The target is a bacterial protein annotated as containing a DUF5655 domain, a label that marks a family of uncharacterized function. The chain modelled here may be only one domain of it. The binder is a nanobody, a single antibody domain that reaches its target mainly through three loops: CDR1, CDR2 and CDR3.

Target sequence: MPTASNKMIGDFSGKPASAAMYTAIESYVMSLGAVTKHLTAQVSFSVNRKFLWVWAYEKTADGTLFLNVRLDRSMEDPHFHRVDQVSANRWNHHVVVKTMEAAESGWLRDLIRAGHEFAAQ

Starting nanobody: QVQLQESGGGLVQAGGSLRLSCAASGSVSSINVYGWYRQAPGKLRELVAAIIWNGLTNYADSVKGRFTISRDNAKNTVYLQMNSLKAEDTAVYYCNADYVPDDDSYEYWGQGTQVTVSS

Structure prediction before any mutation:
């Protein structure tokens, strides 16, 4: 039983740009307080429930990072590559992050904060 | 559940072209990335090409300029157009699909299709 998925370890190892973007996102998420990090096939974060998932794929180029932010409402924004309703009151909002500027952007931070507020309820 | 079925493999002369297809069925809306891998006898499986649902692609250096990955969303089908084929391209080609990871697994594999390039 790995402490982290072998797949997740492989997906980040040779991807220094993706890892740097992940580190910037993790730093912000952990600053919001009461956050627990989970390491499975992807990295996820929870308060009373999970709200943010972060991963890369082995086959995508370095500097590509995937996020899902769960909210109790759906949002429309050109940044989302996909929005899925996963239950009656839960929506997943998927973002592809491709630059450090995007990883540190106010827009992404506002989205993550909204997920954190949802997860703290 | 996703099922992937490759087709289009066969015997082709060096310098020729071949187009592989990968038809996806089942819960296909969850797929974020399709890929083609290949494995020649006695060698490790290697990535050939990948395409994200938004159209971004990634290619192995050995196939850049010769192979093109594309997709037809209406048919849930991914293609690998292989031009200027070389003997070194001889391998079993596998379609692969990644969905959003969960705690257990995030990928599906096809059964493979043989491509043989004769000199």
């Amino acid at each position: 039983m790995p402490t982290a998925s072998n797949k997740m370890i492989g997906d980040f190892s040779g991807k220094p740009a993706s890892a740097a973007m992940y580190t910037a996102i993790e730093s912000y998420v952990m600053s919001l307080g009461a956050v627990t990090k989970h390491l499975t096939a992807q990295v996820s974060f929870s308060v009373n429930r999970k709200f943010l998932w972060v991963w890369a794929y082995e086959k995508t180029a370095d500097g590509t990072l995937f996020l899902n932010v769960r909210l109790d409402r759906s949002m429309e924004d050109p940044h989302f590559h996909r929005v899925d309703q996963v239950s009656a009151n839960r929506w997943n909002h998927h973002v592809v992050v491709k630059t450090m500027e995007a990883a540190e952007s106010g827009w992404l931070r506002d989205l993550i904060r909204a997920g954190h507020e949802f997860a703290a309820q | 559940q996703v099922q992937l079925q490759e087709s289009g493999g066969g015997l082709v002369q060096a310098g020729g072209s071949l187009r592989l297809s990968c038809a996806a069925s089942g819960s296909v809306s969850s797929i974020n990335v399709y890929g083609w891998y290949r494995q020649a006898p006695g060698k490790l499986r290697e990535l050939v090409a990948a395409i994200i649902w938004n159209g971004l692609t990634n290619y192995a250096d050995s196939v850049k300029g010769r192979f093109t990955i594309s997709r037809d969303n209406a048919k849930n089908t991914v293609y690998l157009q292989m031009n200027s084929l070389k003997a070194e391209d001889t391998a079993v080609y596998y379609c692969n699909a990644d969905y959003v990871p969960d705690d257990d697994s995030y990928e599906y594999w096809g059964q493979g299709t043989q491509v043989t390039v004769s000199s």

Residues are numbered sequentially along each chain as shown. All structures and binding effects here are computed, not measured, so treat every one as a prediction.

The site on the target is a strand surface edged by loops. Its aromatic side chains include W53, W55, Y57 and F66. Around them sits a lot of positive charge, with K50, K59 and K98 in loops and R70 and R82 on strands, while D11 adds a negative charge from a helix. In the starting model, the binder's CDR1 lies near Y57 and R82, its CDR2 near K59, T60 and K98, and its CDR3 crosses Y57, W55 and the loop at A41 and Q42.

### Trial 1: D98Y/D103T

Both substitutions fall in the binder's CDR3. D98 packs against the target's Y57 and forms a salt bridge with K59. D103 sits loosely beside T40 and A41.

D98Y/D103T appears strongly detrimental to predicted binding. The model doesn't settle on a reliable pose for this mutant, so there are no new contacts to read. A plausible factor is that tyrosine has no negative charge to pair with K59, though the two changes can't be separated. The starting design remains the current lead.

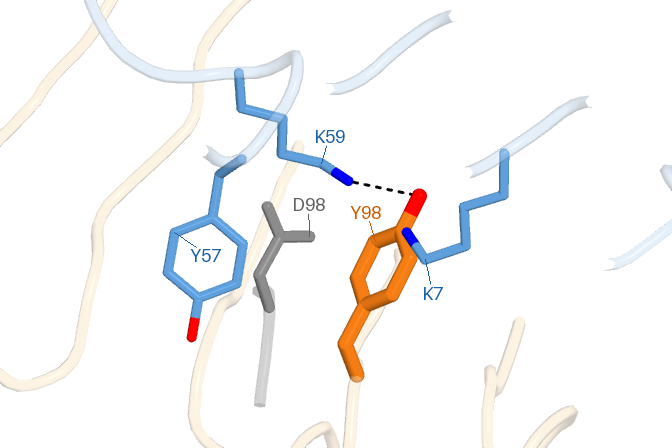
Close-up of D98Y, with the old side chain in gray, the new one in orange and target residues K7, Y57 and K59 in blue. Each close-up shows one of several predicted models, with close polar atoms joined by dashes; the text goes by what most predictions agree on, which may be fewer bonds.

### Trial 2: N32D

N32 is in the binder's CDR1, where it hydrogen-bonds to the target's Y57 and R82 and packs on Y57.

Note on N32D: predicted binding goes up, and by a large step. D32 forms a salt bridge with R82, hydrogen-bonds to Y57 and H81, and packs on Y57 and F66. The whole pose shifts too. The binder's W53 now reaches V96 and V100 reaches Q42 and Y57, while P101 loses its packing on A41 and W55. The likely reason is charge, since aspartate can pair with an arginine where neutral asparagine can't. This mutant becomes the current lead.

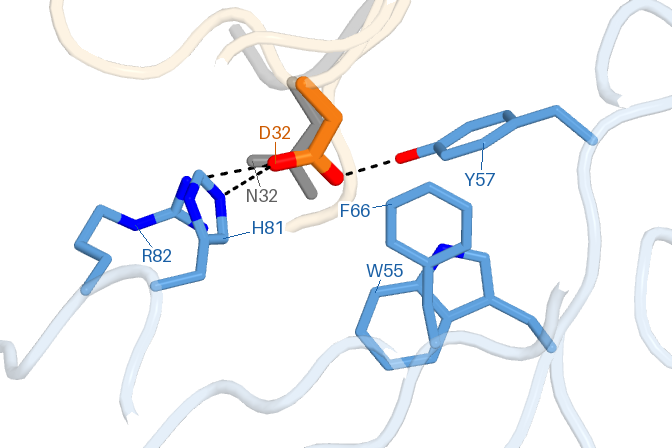
Close-up of N32D with target residues W55, Y57, F66, H81 and R82.

### Trial 3: S29Q/N58D

S29, in CDR1, only grazes the target's R82. N58, in CDR2, does more: its side chain hydrogen-bonds to the backbone of K59, and it packs on T60 and A61.

According to the structural model, S29Q/N58D sharply decreases predicted binding to the target. Q29 is still just grazing R82, but D58 keeps only its packing on A61. A new backbone hydrogen bond from the binder's V100 to Y57 doesn't make up the difference. Losing the hydrogen bond at position 58 probably contributes, and the acid gains no salt bridge with K59 in exchange. The N32D mutant stays in the lead.

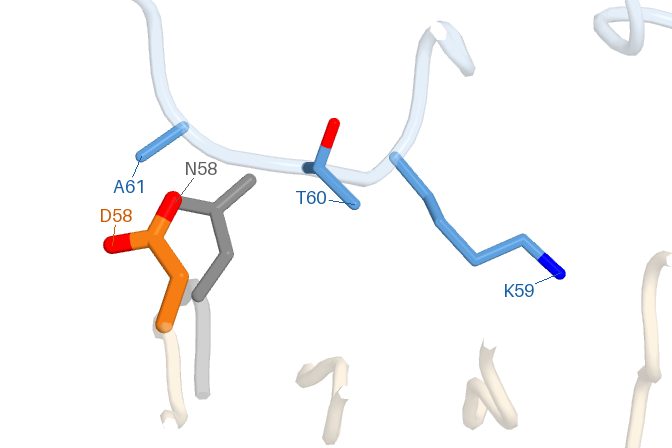
Close-up of N58D with target residues K59, T60 and A61.

### Trial 4: S29K/G35A

Both positions are in CDR1 and touch the target only lightly, S29 near R82 and G35 near K59.

S29K/G35A appears inconsequential for predicted binding. K29 and A35 remain in the same light contact as the residues they replace. Elsewhere, the binder's E107 gains a salt bridge with K59, while Y37 loses a hydrogen bond to E58 and N58 loses its packing on T60. Small changes at the edge of an interface often matter little, which may be all that is happening here. The lead is unchanged.

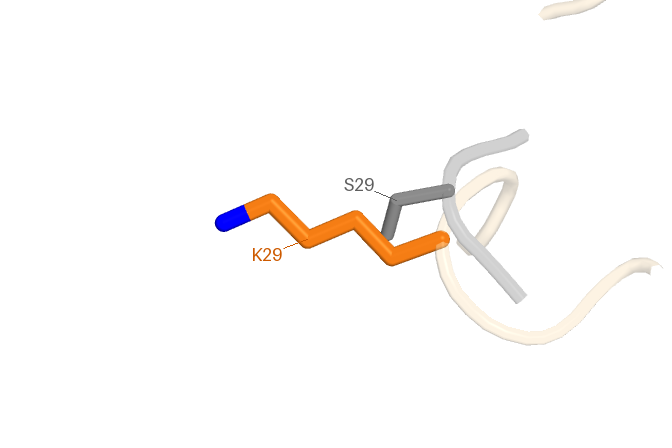
Close-up of S29K, with no target residue near enough to be drawn.

### Trial 5: D103Y/Y108I

Since the pose shifted, the binder's D103 in CDR3 has been a busy residue. It forms a salt bridge with the target's K50, hydrogen-bonds to T40 and W53, packs on T40 and K50, and makes a backbone hydrogen bond to Q42. Y108, also in CDR3, packs on P2.

Note on D103Y/Y108I: predicted binding goes down. Y103 merely brushes A41 and Q42, and I108 has no steady contact. The neighboring D104 also loses its backbone hydrogen bond to Q42. Tyrosine carries no charge to hold K50, a likely part of the loss, although Y108I may share in it. The lead stands.

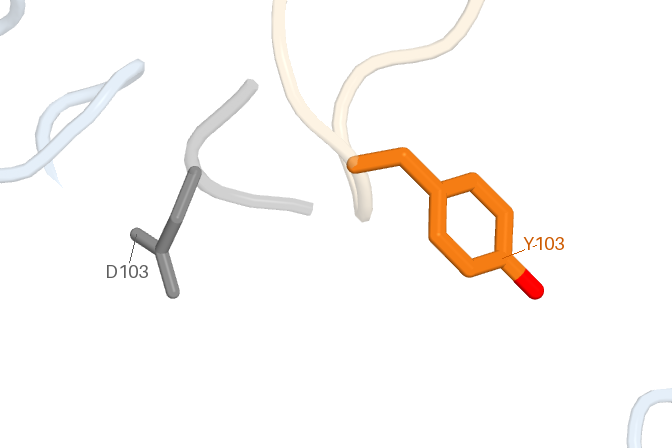
Close-up of D103Y, with the old binder laid onto the new pose and no target residue near enough to be drawn.

### Trial 6: N58V/D103I

This mutant changes two residues already met: N58, with its side-chain hydrogen bond to the backbone of the target's K59, and D103, with its salt bridge to K50.

According to the structural model, N58V/D103I greatly decreases predicted binding to the target. No dependable pose emerges, so the new contacts are unknown. Valine and isoleucine have purely hydrocarbon side chains, so neither can replace the polar contacts of the residue it displaces. That fits the result without showing which change costs more. The lead is kept.

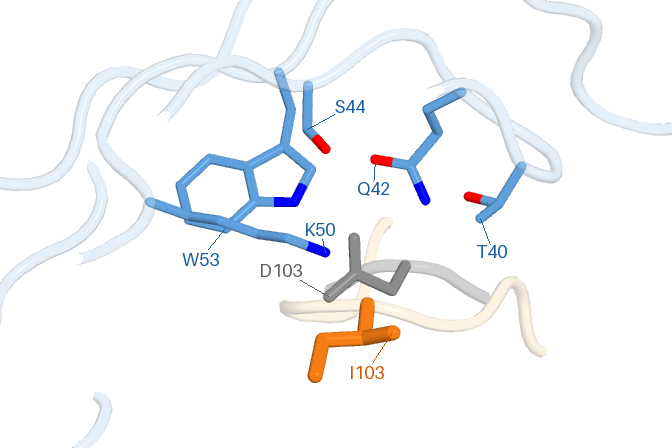
Close-up of D103I with target residues T40, Q42, S44, K50 and W53.

### Trial 7: N54D/D102G

N54, in CDR2, sits near the target's K98 without a firm contact. D102, in CDR3, is well engaged: it forms a salt bridge with R70, hydrogen-bonds to N92 and packs on W53.

N54D/D102G appears beneficial to binding, by a plain margin in the predictions. D54 now forms a salt bridge with K98. G102 gives up all the side-chain contacts of D102 and makes a backbone hydrogen bond to Q42 instead. The new charge pair at K98 may outweigh the one lost at R70, but the changes were made together and their shares are unknown. This mutant becomes the current lead.

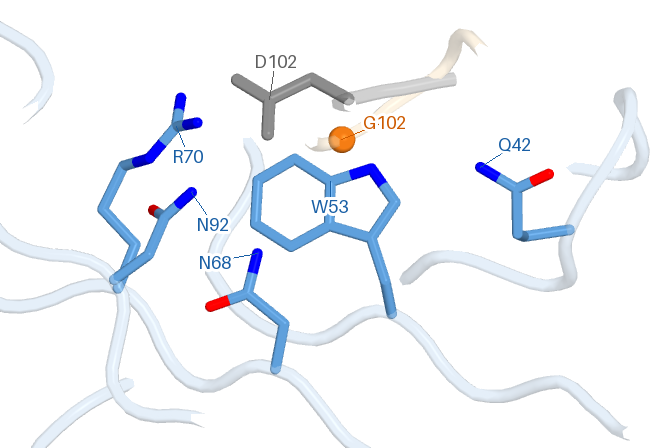
Close-up of D102G with target residues Q42, W53, N68, R70 and N92.

### Trial 8: D98E/S105R

Both substitutions are in CDR3. D98 packs on the target's Y57 and forms a salt bridge with K59. S105 lies loosely against T3 and A4.

Note on D98E/S105R: predicted binding goes up, again by a plain margin. E98 keeps both the packing and the salt bridge. R105 gains far more, with a salt bridge to D11, side-chain hydrogen bonds to Q42 and to the backbone of A41 and A56, and packing on W55. G102 also adds a backbone hydrogen bond to W53. Arginine's positive charge suits D11, so R105 is the likelier source of the gain, though this pair doesn't prove it. The lead passes to this mutant.

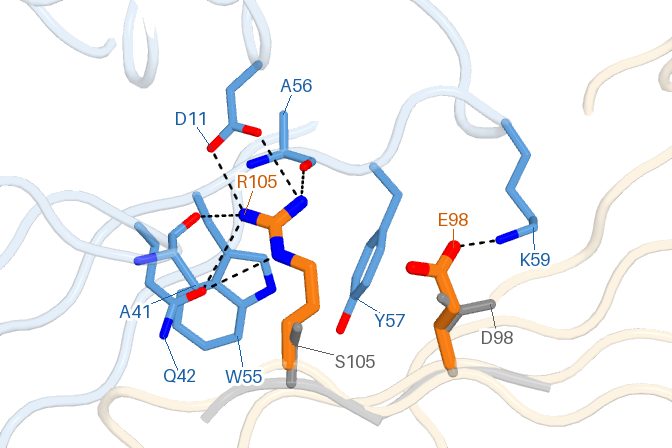
Close-up of S105R and D98E with target residues D11, A41, Q42, W55, A56, Y57 and K59.

### Trial 9: G102A

G102 in CDR3 now meets the target through its backbone alone, with hydrogen bonds to Q42 and W53.

According to the structural model, G102A leaves predicted binding to the target essentially unaffected. A102 keeps the backbone hydrogen bond to Q42 and swaps the one to W53 for packing on that residue. The binder's P101 picks up a backbone hydrogen bond to N68. Alanine adds only a methyl group, which the site seems able to accommodate. The lead doesn't change.

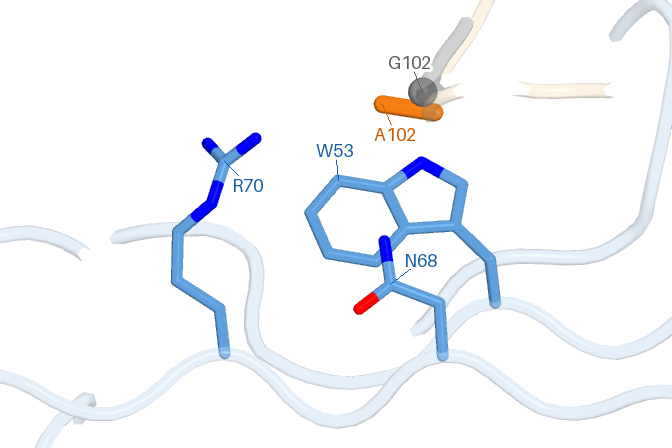
Close-up of G102A with target residues W53, N68 and R70.

### Trial 10: Y34S/Y99W

Y34, in CDR1, sits at the margin near the target's K59. Y99, in CDR3, is in similarly light contact with Y57.

Y34S/Y99W appears detrimental to predicted binding. Yet S34 and W99 stay in the same light contact with the same target residues, and nothing else changes noticeably. The contacts don't explain this result. The lead holds.

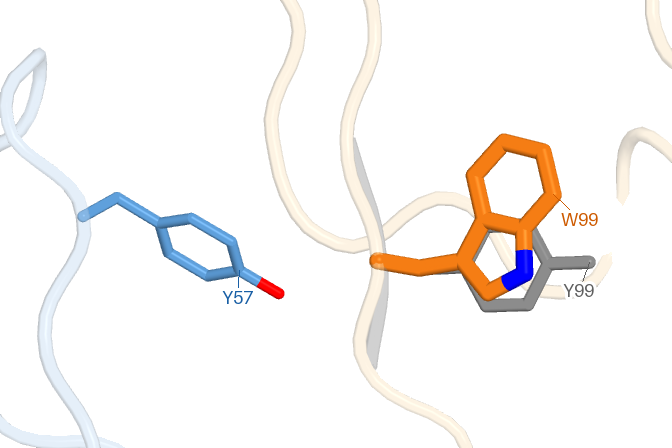
Close-up of Y99W with target residue Y57.

### Trial 11: G35R/I52T

G35, in CDR1, lies close to the target's K59. I52, in CDR2, makes loose contact with T60, T64, F66, V96 and K98.

Note on G35R/I52T: predicted binding goes down, by a wide margin. The binder takes up a different pose, in which R35 only skims P2 and T52 packs on N6 and Y57. Arginine brings both bulk and positive charge to a spot that was beside a lysine, which may help push the binder away, but I52T could be equally involved. The lead remains.

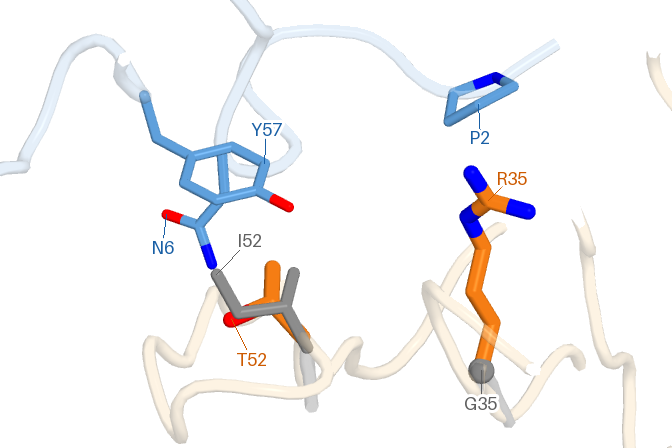
Close-up of I52T and G35R, with the old binder laid onto the new pose and target residues P2, N6 and Y57.

### Trial 12: Y34E/V100L

Y34 is again the lightly placed CDR1 residue near the target's K59. V100, in CDR3, packs on Q42, W55 and Y57 and makes a backbone hydrogen bond to Y57.

According to the structural model, Y34E/V100L strongly decreases predicted binding to the target. L100 retains every one of V100's contacts, and E34 stays loosely near K59. The losses are further along CDR3: D103 and D104 drop their backbone hydrogen bonds to Q42, and R105 drops its bond to the backbone of A41. Leucine's slightly larger side chain may disturb the loop, but that is a tentative reading. The lead stays put.

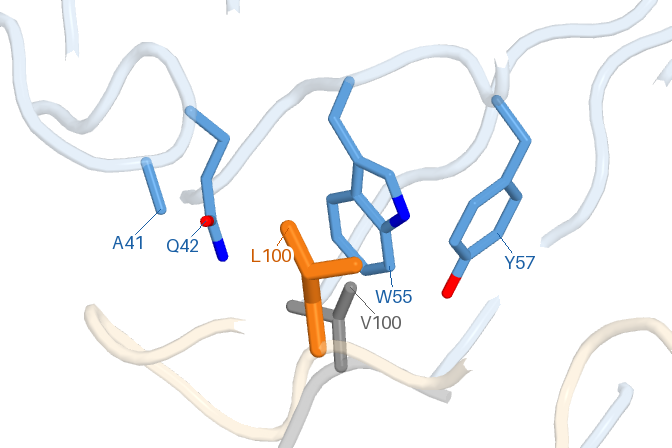
Close-up of V100L with target residues A41, Q42, W55 and Y57.

### Trial 13: G102S/D104N

G102 makes backbone hydrogen bonds to the target's Q42 and W53. Nearby in CDR3, D104 makes one to Q42, also through its backbone.

G102S/D104N appears inconsequential for predicted binding. S102 keeps the backbone bond to Q42 and packs on W53, and N104 keeps its own bond to Q42. P101 gains a backbone hydrogen bond to N68. Contacts made by the backbone can survive a change of side chain, which probably explains the tolerance. The lead is the same.

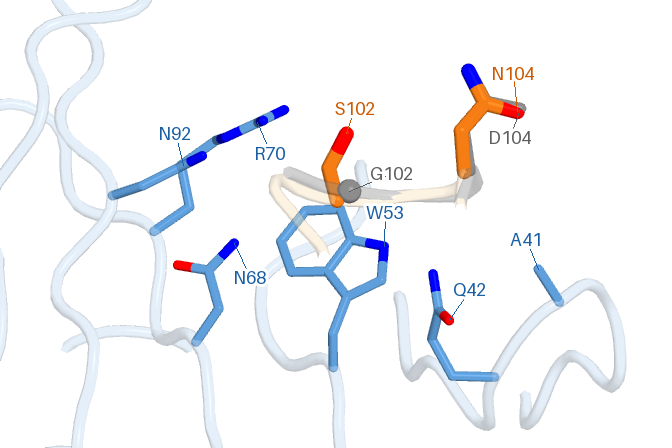
Close-up of G102S and D104N with target residues A41, Q42, W53, N68, R70 and N92.

### Trial 14: N58W

N58 in CDR2 is changed alone this time. Its side chain hydrogen-bonds to the backbone of the target's K59, and it packs on T60 and A61.

Note on N58W: predicted binding goes down. W58 barely reaches K59 and loses the rest, while the binder's L56 no longer packs on K98. Tryptophan is much larger than asparagine and probably fits poorly in this spot. The lead survives.

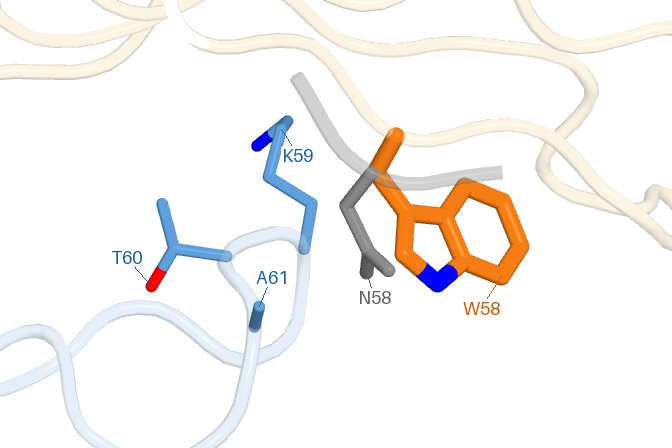
Close-up of N58W with target residues K59, T60 and A61.

### Trial 15: A50W/D103Y

A50, in CDR2, packs on the target's K59. D103, in CDR3, holds K50 through a salt bridge and packing, and also hydrogen-bonds to W53 and, through its backbone, to Q42.

According to the structural model, A50W/D103Y markedly decreases predicted binding to the target. The pose is too uncertain to yield contacts. Removing the charge that faces K50 is a likely cost, and the bulk of W50 may be another. The lead is retained.

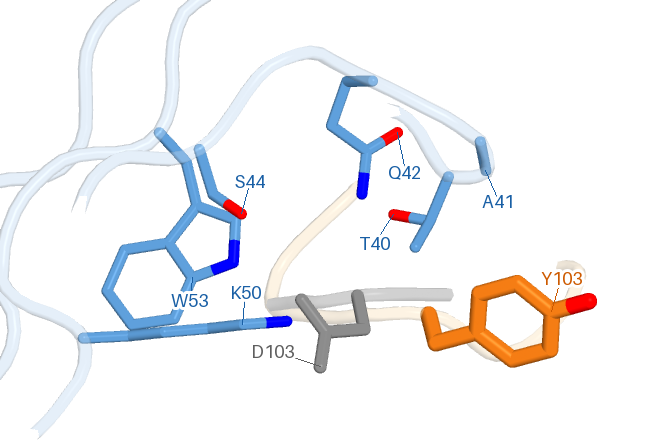
Close-up of D103Y, laid onto the earlier design's pose, with target residues T40, A41, Q42, S44, K50 and W53.

### Trial 16: S30T/R105G

S30, in CDR1, makes a backbone hydrogen bond to the target's R82. R105, in CDR3, has its salt bridge with D11, its hydrogen bonds around A41, Q42 and A56, and its packing on W55.

S30T/R105G appears detrimental to predicted binding. T30 keeps the bond to R82. G105 has only a backbone-to-backbone hydrogen bond with S5, and G102 and D104 lose backbone bonds to W53 and Q42. Glycine has no side chain to reach D11, the likeliest reason for the drop. The lead is not replaced.

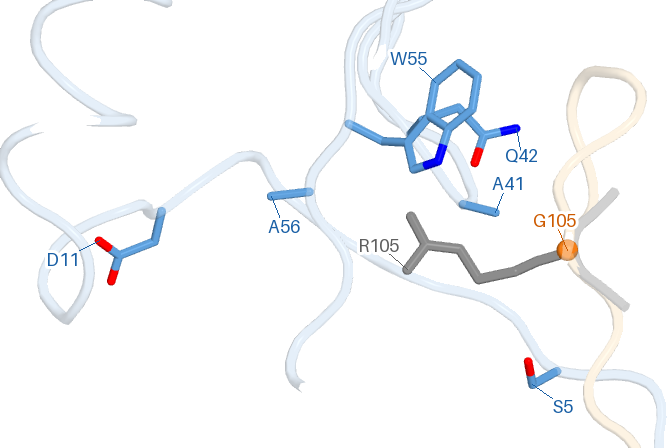
Close-up of R105G with target residues S5, D11, A41, Q42, W55 and A56.

### The final design

The best design overall is the mutant from trial 8, which carries N32D/N54D/D98E/D102G/S105R. Its predicted binding is far better than that of the starting nanobody.

Final nanobody: QVQLQESGGGLVQAGGSLRLSCAASGSVSSIDVYGWYRQAPGKLRELVAAIIWDGLTNYADSVKGRFTISRDNAKNTVYLQMNSLKAEDTAVYYCNAEYVPGDDRYEYWGQGTQVTVSS

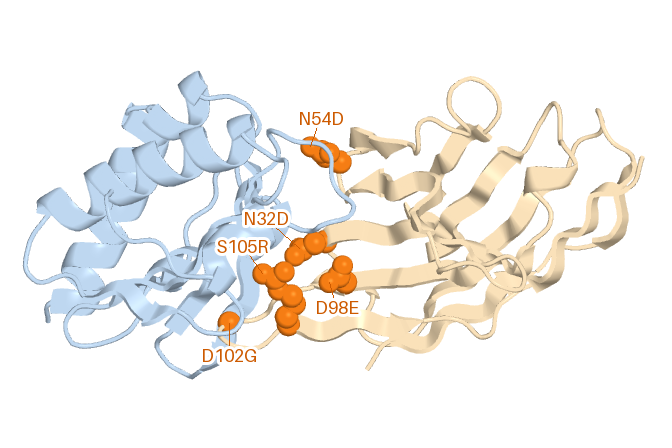
The whole final complex, with the target in pale blue, the binder in pale orange and the side chains that differ from the start as orange spheres.

### What this target wants from a binder

The predictions favor negative charge on the binder, placed to meet the target's lysines and arginines. The clearest case is position 32, where aspartate alone brought a large gain by facing R82. An acid at 98 pairs with K59, and aspartate and glutamate make the same contacts there. Aspartate at 103 pairs with K50, and every mutant that replaced it did worse, though always alongside a second change. Aspartate at 54 pairs with K98, but its benefit was never separated from that of D102G.

One spot calls for the opposite charge. Arginine at 105 reaches D11 and packs on W55, and the mutant that lost it fell back, with S30T as a minor doubt.

Position 58 favors asparagine. Aspartate, valine and tryptophan all fared worse, and tryptophan did so on its own. Position 102 favors something small: glycine and alanine perform alike, and serine does too when paired with D104N.

The predictions advise against uncharged side chains at 98 and 103. They also caution against bulk at 50 and arginine at 35, and against altering I52 or V100, though each of those warnings comes from a paired change.